The starting design is a 65-residue, three-helix minibinder against an endonuclease/exonuclease/phosphatase domain-containing protein from the spider Araneus ventricosus.

Target: MKYIILREHRISCFVLASSYTFLMGSFLSWNCRGIRSKLQELKGLINYFHPVCVGLQETFLSSNIALKLRGYTSVRKDAATGSNHSGGVCILTSNLYPSTPLTLHTSLQAVAVQVHVRALFTVCCVYLPPHDVISEQDLDTLVDQLPAPFLLLGDFNGHSTLWGSDVTNSRGRQIERLISNNCLCPLNNDEKTYFHEPTRTFHSLDLAICSPTLLTFLHFTVGSYLCNSDHFPIIVSYADSNSEIQYPPRYLYQRADWGNFMQLANITESMVCTADITEAVKMS

Starting design: MVREELLEKFEELVDEFLEDIEDEEAKEKIKEMFEQIYIYGSKRRSPEQIFVNFKNIFKNYIKEL

Modelled complex:
Amino acid sequence: MKYIILREHRISCFVLASSYTFLMGSFLSWNCRGIRSKLQELKGLINYFHPVCVGLQETFLSSNIALKLRGYTSVRKDAATGSNHSGGVCILTSNLYPSTPLTLHTSLQAVAVQVHVRALFTVCCVYLPPHDVISEQDLDTLVDQLPAPFLLLGDFNGHSTLWGSDVTNSRGRQIERLISNNCLCPLNNDEKTYFHEPTRTFHSLDLAICSPTLLTFLHFTVGSYLCNSDHFPIIVSYADSNSEIQYPPRYLYQRADWGNFMQLANITESMVCTADITEAVKMS
Amino acid sequence: MVREELLEKFEELVDEFLEDIEDEEAKEKIKEMFEQIYIYGSKRRSPEQIFVNFKNIFKNYIKEL
């Protein structure tokens, strides 16, 4: 299936090279379960998608091992050495795009870069191990460090009905609160990202979450192959078609009692600044 | 049809969200915004996910004012 798609993609890329939308780029995220044994699969993904960025989780790299890929620059955070903890994260960014790594102050396994595709935006790659205790503050503090607009990718190991799970678990509720506290938009659809071999079940654990201003520019899909991992790659495509939401005119907010409305709609202070929305409208 | 049922469920969420706004012009313009988000978000997504995106886009717009 994938090699057939690659052949058709090459033909489609030639046809789509006359299309403005195709030239905007794609962003991949993949829990690879050890990148050294998966380099051929990674090269295959790169040759097919020509991504702007690839976020990798569970790289299993140590500080003395270089990850070299022609045409790409890596930014990584390895898991602690000498422990039973496994993990590691990396962003590979194409040298075709101007980019700058960000320094993050976090205990989370996360790395971020700013990249210029058509505009400057932030890409953050994160790995949340399933058995780690993660506080709500840890997630909010990570996101607070990301210059908007941003795309947050990775393996969150959380279940929620908001991204296709049958149930919402405690990790899923933490991620839901991150989303609501920071006005974020999950891009996931009903496609599964993870295959649990012992029970032969599929789950959605790998997420793409964006700043609200990016939602209408981004398209989410899941790769058709595990690529010798237990996670599928997720693919986010950036396109400049149908990009503008028509917002209500500013004058309507100046005359509405939005403070009372926000309370009645069960919107908490943590979801929006508690400042009177009427005052915010007056100040703009 | 299933698609029509999903649209009705989404519209119920929006109507509940807006039920206490008395300004009909404001309601109409906000509903126009949800229709645009629904068009972009409806493919392979639950009504609840589209509604979360609507709420967060709207809250972000209000915050930026």

Below, residues numbered up to 65 are the binder's and higher numbers are the target's. Helix 1 rests on F261 and A265, helix 2 follows I245 to L252, and helix 3 runs from L162 and C185 to Y253 and W258. All structures and outcomes come from computation, not experiment.

What follows from G41K and R45Q, where G41 has no steady contact and R45 hydrogen-bonds to the L187 and N188 backbone?

The candidate comes out ahead in the prediction and becomes the working design. In a shifted pose, K41 bonds to the backbone of L215 and L218, and Q45 to that of P186 and N188. Lysine's reach may add an anchor that glycine cannot.

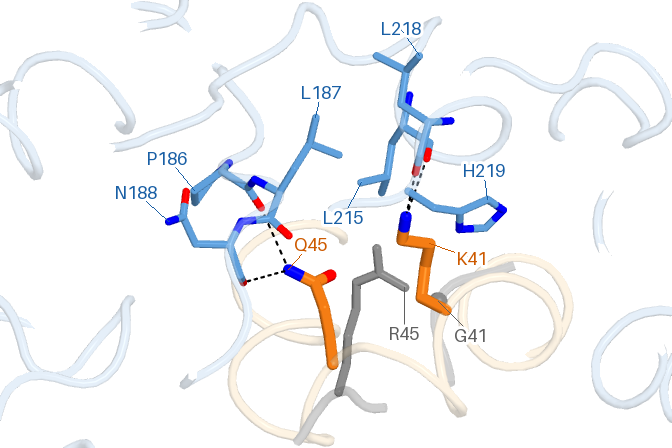
R45Q and G41K near P186, N188, L215 and L218, with old side chains gray, new ones orange and target residues blue. These views use one predicted model apiece and draw its polar contacts as dashes; the text counts only contacts that most of the models share.

How do D23T, Y61T and K63H fare, when D23 pairs with R255, Y61 lies against Y247 and Y253, and K63 only grazes N181 and C183?

They are computed to be strongly unfavorable. No reliable pose emerges, so blaming the removal of a charge or an aromatic ring is conjecture.

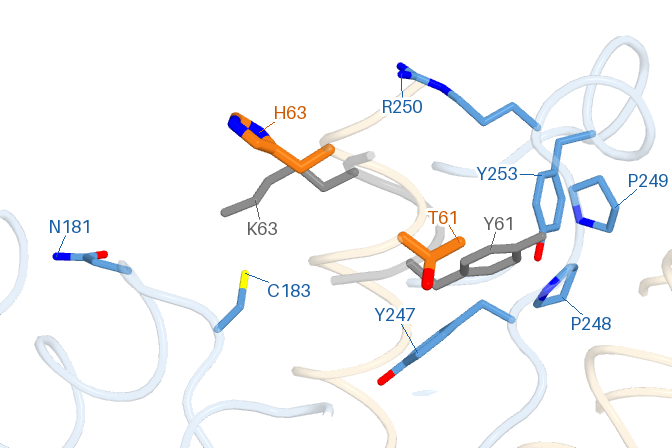
Y61T and K63H beside N181, C183, Y247 and Y253.

What about K9H, M33A and K41R, with K9 free of lasting contact, M33 against I245 and Y247, and K41 bonded to L215 and L218?

This is a far poorer predicted binder, again without a trustworthy pose. Alanine may be too small to cover the hydrophobic patch under position 33.

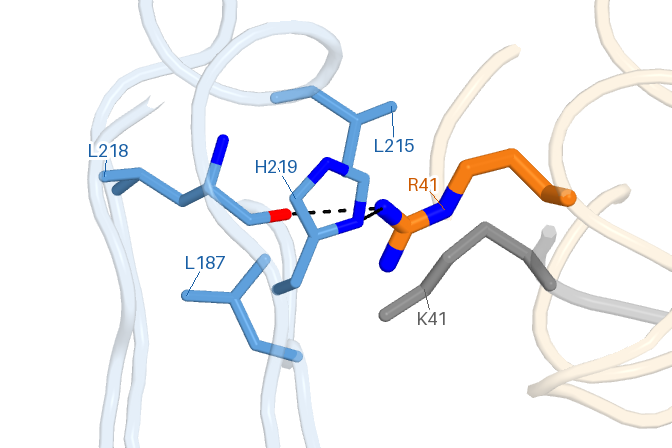
K41R beside L215 and L218.

A26 touches L252, Y40 meets T216, N242 and S243, E48 has no steady partner, and Q49 bonds to L162 and D190. What do A26I, Y40Q, E48A and Q49M do?

The candidate is superior by the score, and all four substitutions are kept. As the pose shifts, I26 adds W258, Q40 retains T216 and S243, A48 meets I277, and M49 covers L162, W163 and P186. Broader hydrophobic contact is a plausible reason, though no substitution is tested alone.

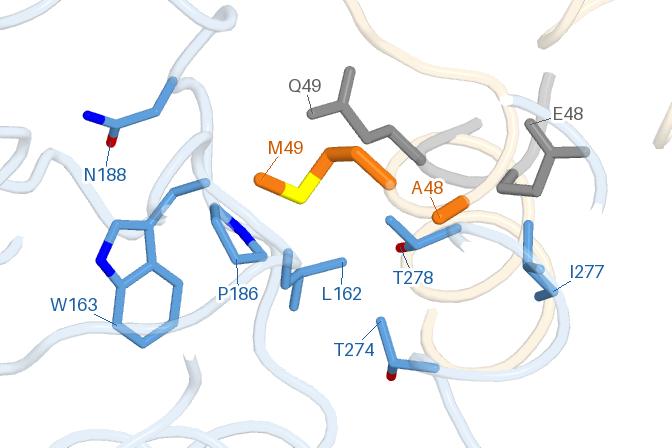
Q49M and E48A near L162, W163, P186 and I277.

L13 touches I277, E25 pairs with R255, M49 covers L162, W163 and P186, and N60 meets P212. Where do L13Q, E25K, M49T and N60F lead?

The prediction puts them far behind, in a different pose. Q13 and K25 lack steady contacts, T49 bonds only to the L162 backbone, and F60 adds T213. Charge reversal opposite R255 and lost hydrophobic cover could both contribute.

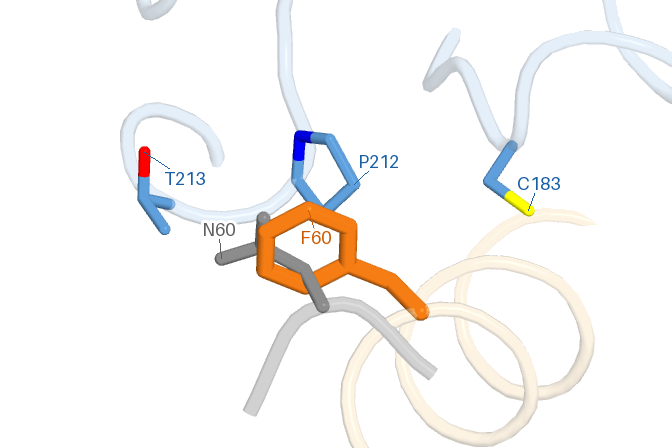
N60F near P212 and T213.

How do M1I, Q45R, Y61A and L65Y compare, given that M1 meets S284, Q45 bonds to the backbone from P186 to N188, and Y61 and L65 share Y253?

They are markedly inferior by the score. I1 loses contact, R45 bonds only to L187, A61 gives up Y247, and Y65 moves to R250. Fewer backbone bonds and a much smaller side chain at 61 probably weaken the fit.

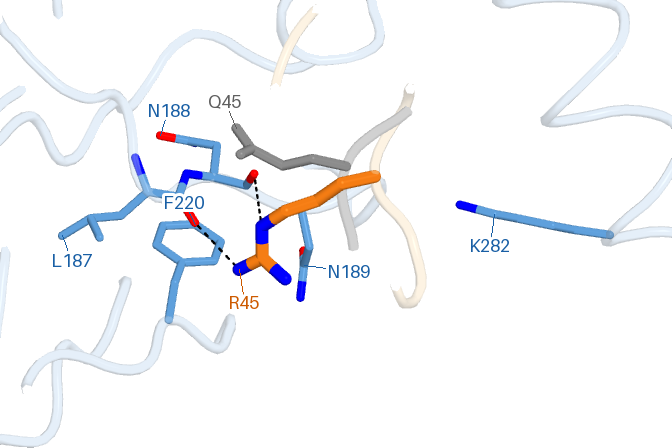
Q45R near L187 and N188.

I21 and F58 both touch W258 and F261, while I26 touches L252 and W258. What comes of I21V, I26P and F58L?

The candidate is roughly level in the prediction and is not adopted. V21 disengages, P26 meets L252 and Y253, and L58 keeps both aromatic partners. New contacts elsewhere may offset the lost salt bridges to R255.

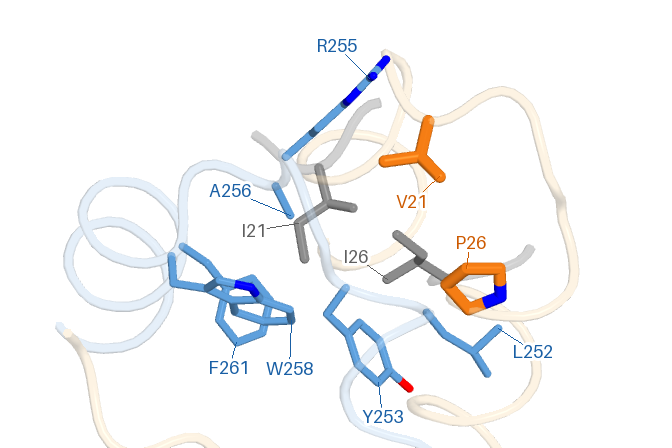
I26P and I21V near L252, Y253, W258 and F261.

What happens with E16Y, A48L, V52M and I62E, where E16 skims T268 and V272, A48 touches I277, V52 touches L162, and I62 meets Y253, W258 and M262?

A much poorer predicted binder results. Y16 finds L264, L48 and M52 touch L162, and E62 keeps only W258. A carboxylate among hydrophobic side chains is a likely liability.

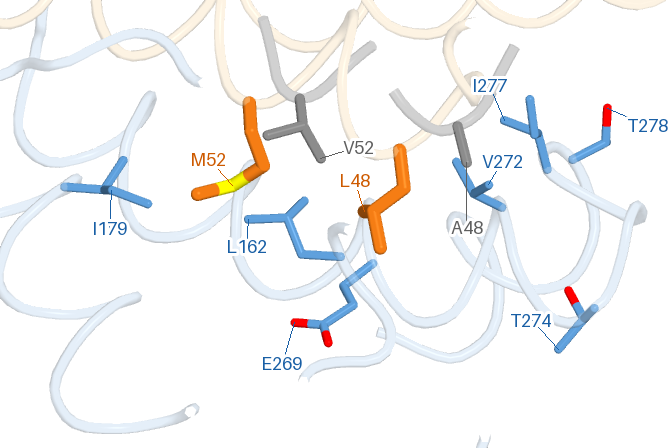
A48L and V52M near L162, E269 and I277.

K29 lies on P248, P249 and L252, M33 on I245 and Y247, and M49 and V52 share L162. How do K29I, M33K, M49I and V52I rank?

They come out far behind in the prediction. I29 and K33 hardly reach the target, and I49 and I52 touch only L162. Charge seems ill suited to position 33, and branched isoleucine may lack methionine's reach toward W163 and P186.

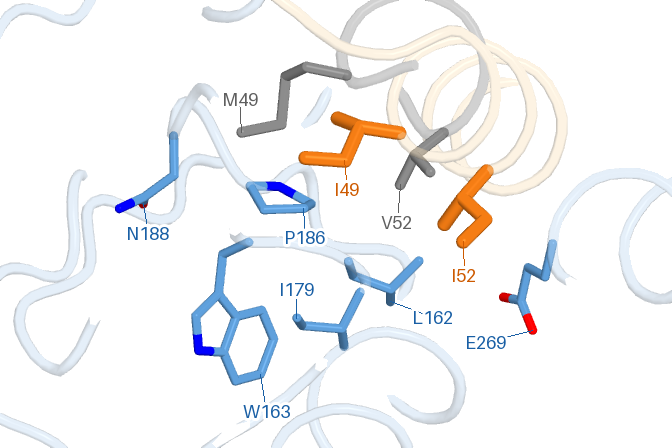
M49I and V52I near L162, W163 and P186.

And M33Q with L65I, replacing residues that rest on I245 and Y247, and on Y253, respectively?

The pair is computed to be unfavorable. The pose shifts and neither new residue holds a contact. Glutamine approaches methionine in size, which suggests that position 33 needs nonpolar character as well as bulk.

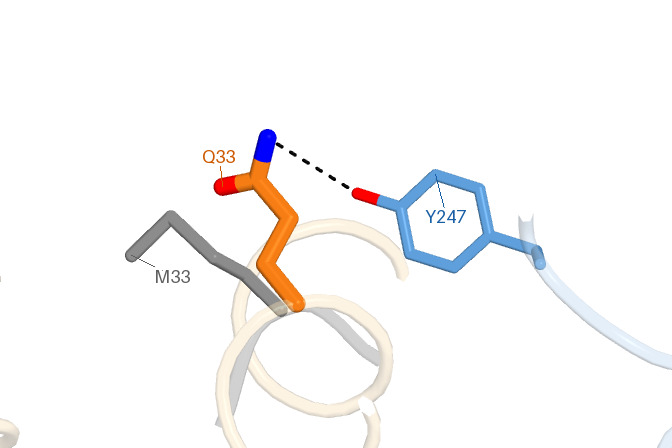
M33Q near Y247.

K41 bonds to L215 and L218, A48 touches I277, and Y61 and I62 sit in the aromatic patch around Y253. What do K41R, A48R, Y61L and I62V bring?

The score is about unchanged, and the working design stays. R41 preserves the backbone bonds, R48 pairs with E176, L61 keeps Y253, and V62 keeps W258. The new salt bridge may balance the reduced packing. Arginine at 41 appears tolerable, so it probably does not explain the earlier loss alongside M33A.

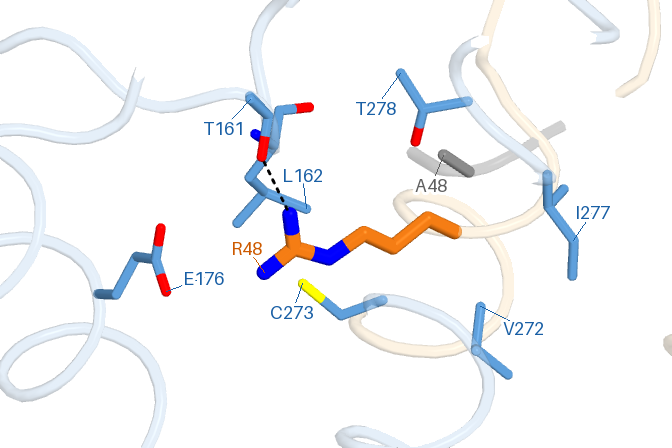
A48R near L162, E176 and I277.

K29 covers P248, P249 and L252, Q36 bonds to the Q246 backbone, F58 meets W258 and F261, and K59 engages N266 and E269. What is the effect of K29R, Q36M, F58Y and K59L?

This candidate is inferior by the score. R29 and Y58 have no lasting contacts, M36 moves to T216, and L59 merely brushes C183. Nonpolar side chains at 36 and 59 cannot make the former polar bonds, and tyrosine's hydroxyl may fit poorly at 58.

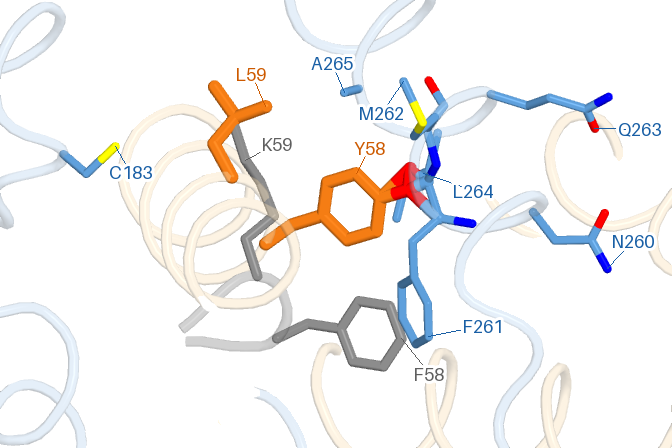
F58Y and K59L near C183, F261 and M262.

E25 pairs with R255, K29 lies on P248, P249 and L252, R44 bonds to H219, and N56 bonds to the L184 backbone. How do E25R, K29F, R44Y and N56Y do?

They are computed to be highly unfavorable. F29 and Y44 keep their neighbors, but R25 loses the salt bridge, and Y56 trades its backbone bond for packing on I179 and S180. A positive charge facing R255 is again a suspect.

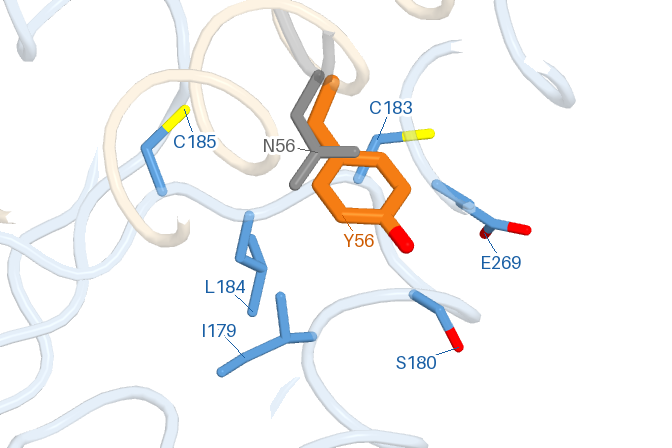
N56Y near I179, S180, C183 and L184.

With K29 on P248, P249 and L252, M33 on I245 and Y247, and R44 bonded to H219, what do K29S, M33I and R44I give?

They give a better predicted binder, and all three are kept. S29 touches only P248, I33 holds both partners, and I44 leans on H219. The pose shifts, bringing I30 onto F261 and F17 onto L264. Isoleucine seems to satisfy position 33, but the contacts do not show which substitution drives the gain.

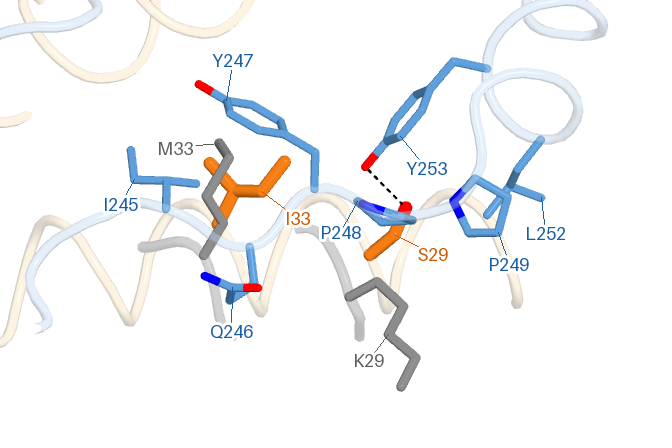
M33I and K29S near I245, Y247 and P248.

Which design is best overall?

It is the one carrying A26I, K29S, M33I, Y40Q, G41K, R44I, Q45 in place of R45, E48A and Q49M. It is far superior to the start by the score, with a confidently modelled interface.

Final design: MVREELLEKFEELVDEFLEDIEDEEIKESIKEIFEQIYIQKSKIQSPAMIFVNFKNIFKNYIKEL

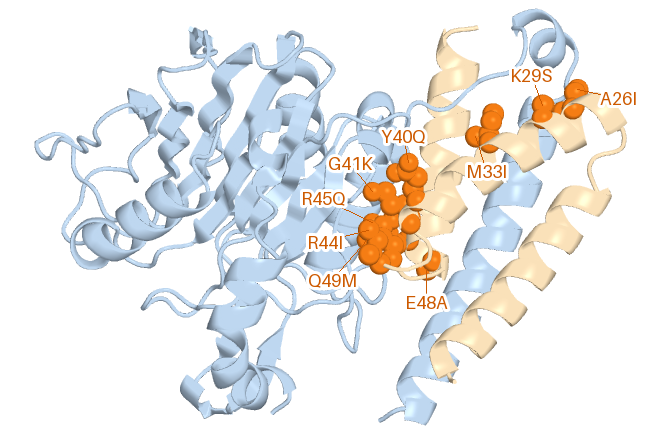
The whole final complex, with the target pale blue, the binder pale orange and side chains that differ from the start as orange spheres.

What does this target want from a binder?

The predictions favor hydrophobic cover anchored by bonds to the target's backbone. That means methionine or isoleucine at 33 against I245 and Y247, methionine at 49 over L162, W163 and P186, and sizeable hydrophobic residues at 58, 61 and 62 against Y253, W258 and F261. The anchors are lysine or arginine at 41, glutamine at 36 and 45, and asparagine at 56, with acidic residues at 23 and 25 facing R255.

The predictions disfavor small or polar residues at 33, positive charge at 25, alanine or threonine at 61, shorter branched residues at 49, and an acid at 62. Since every candidate combines substitutions, these preferences remain inferences.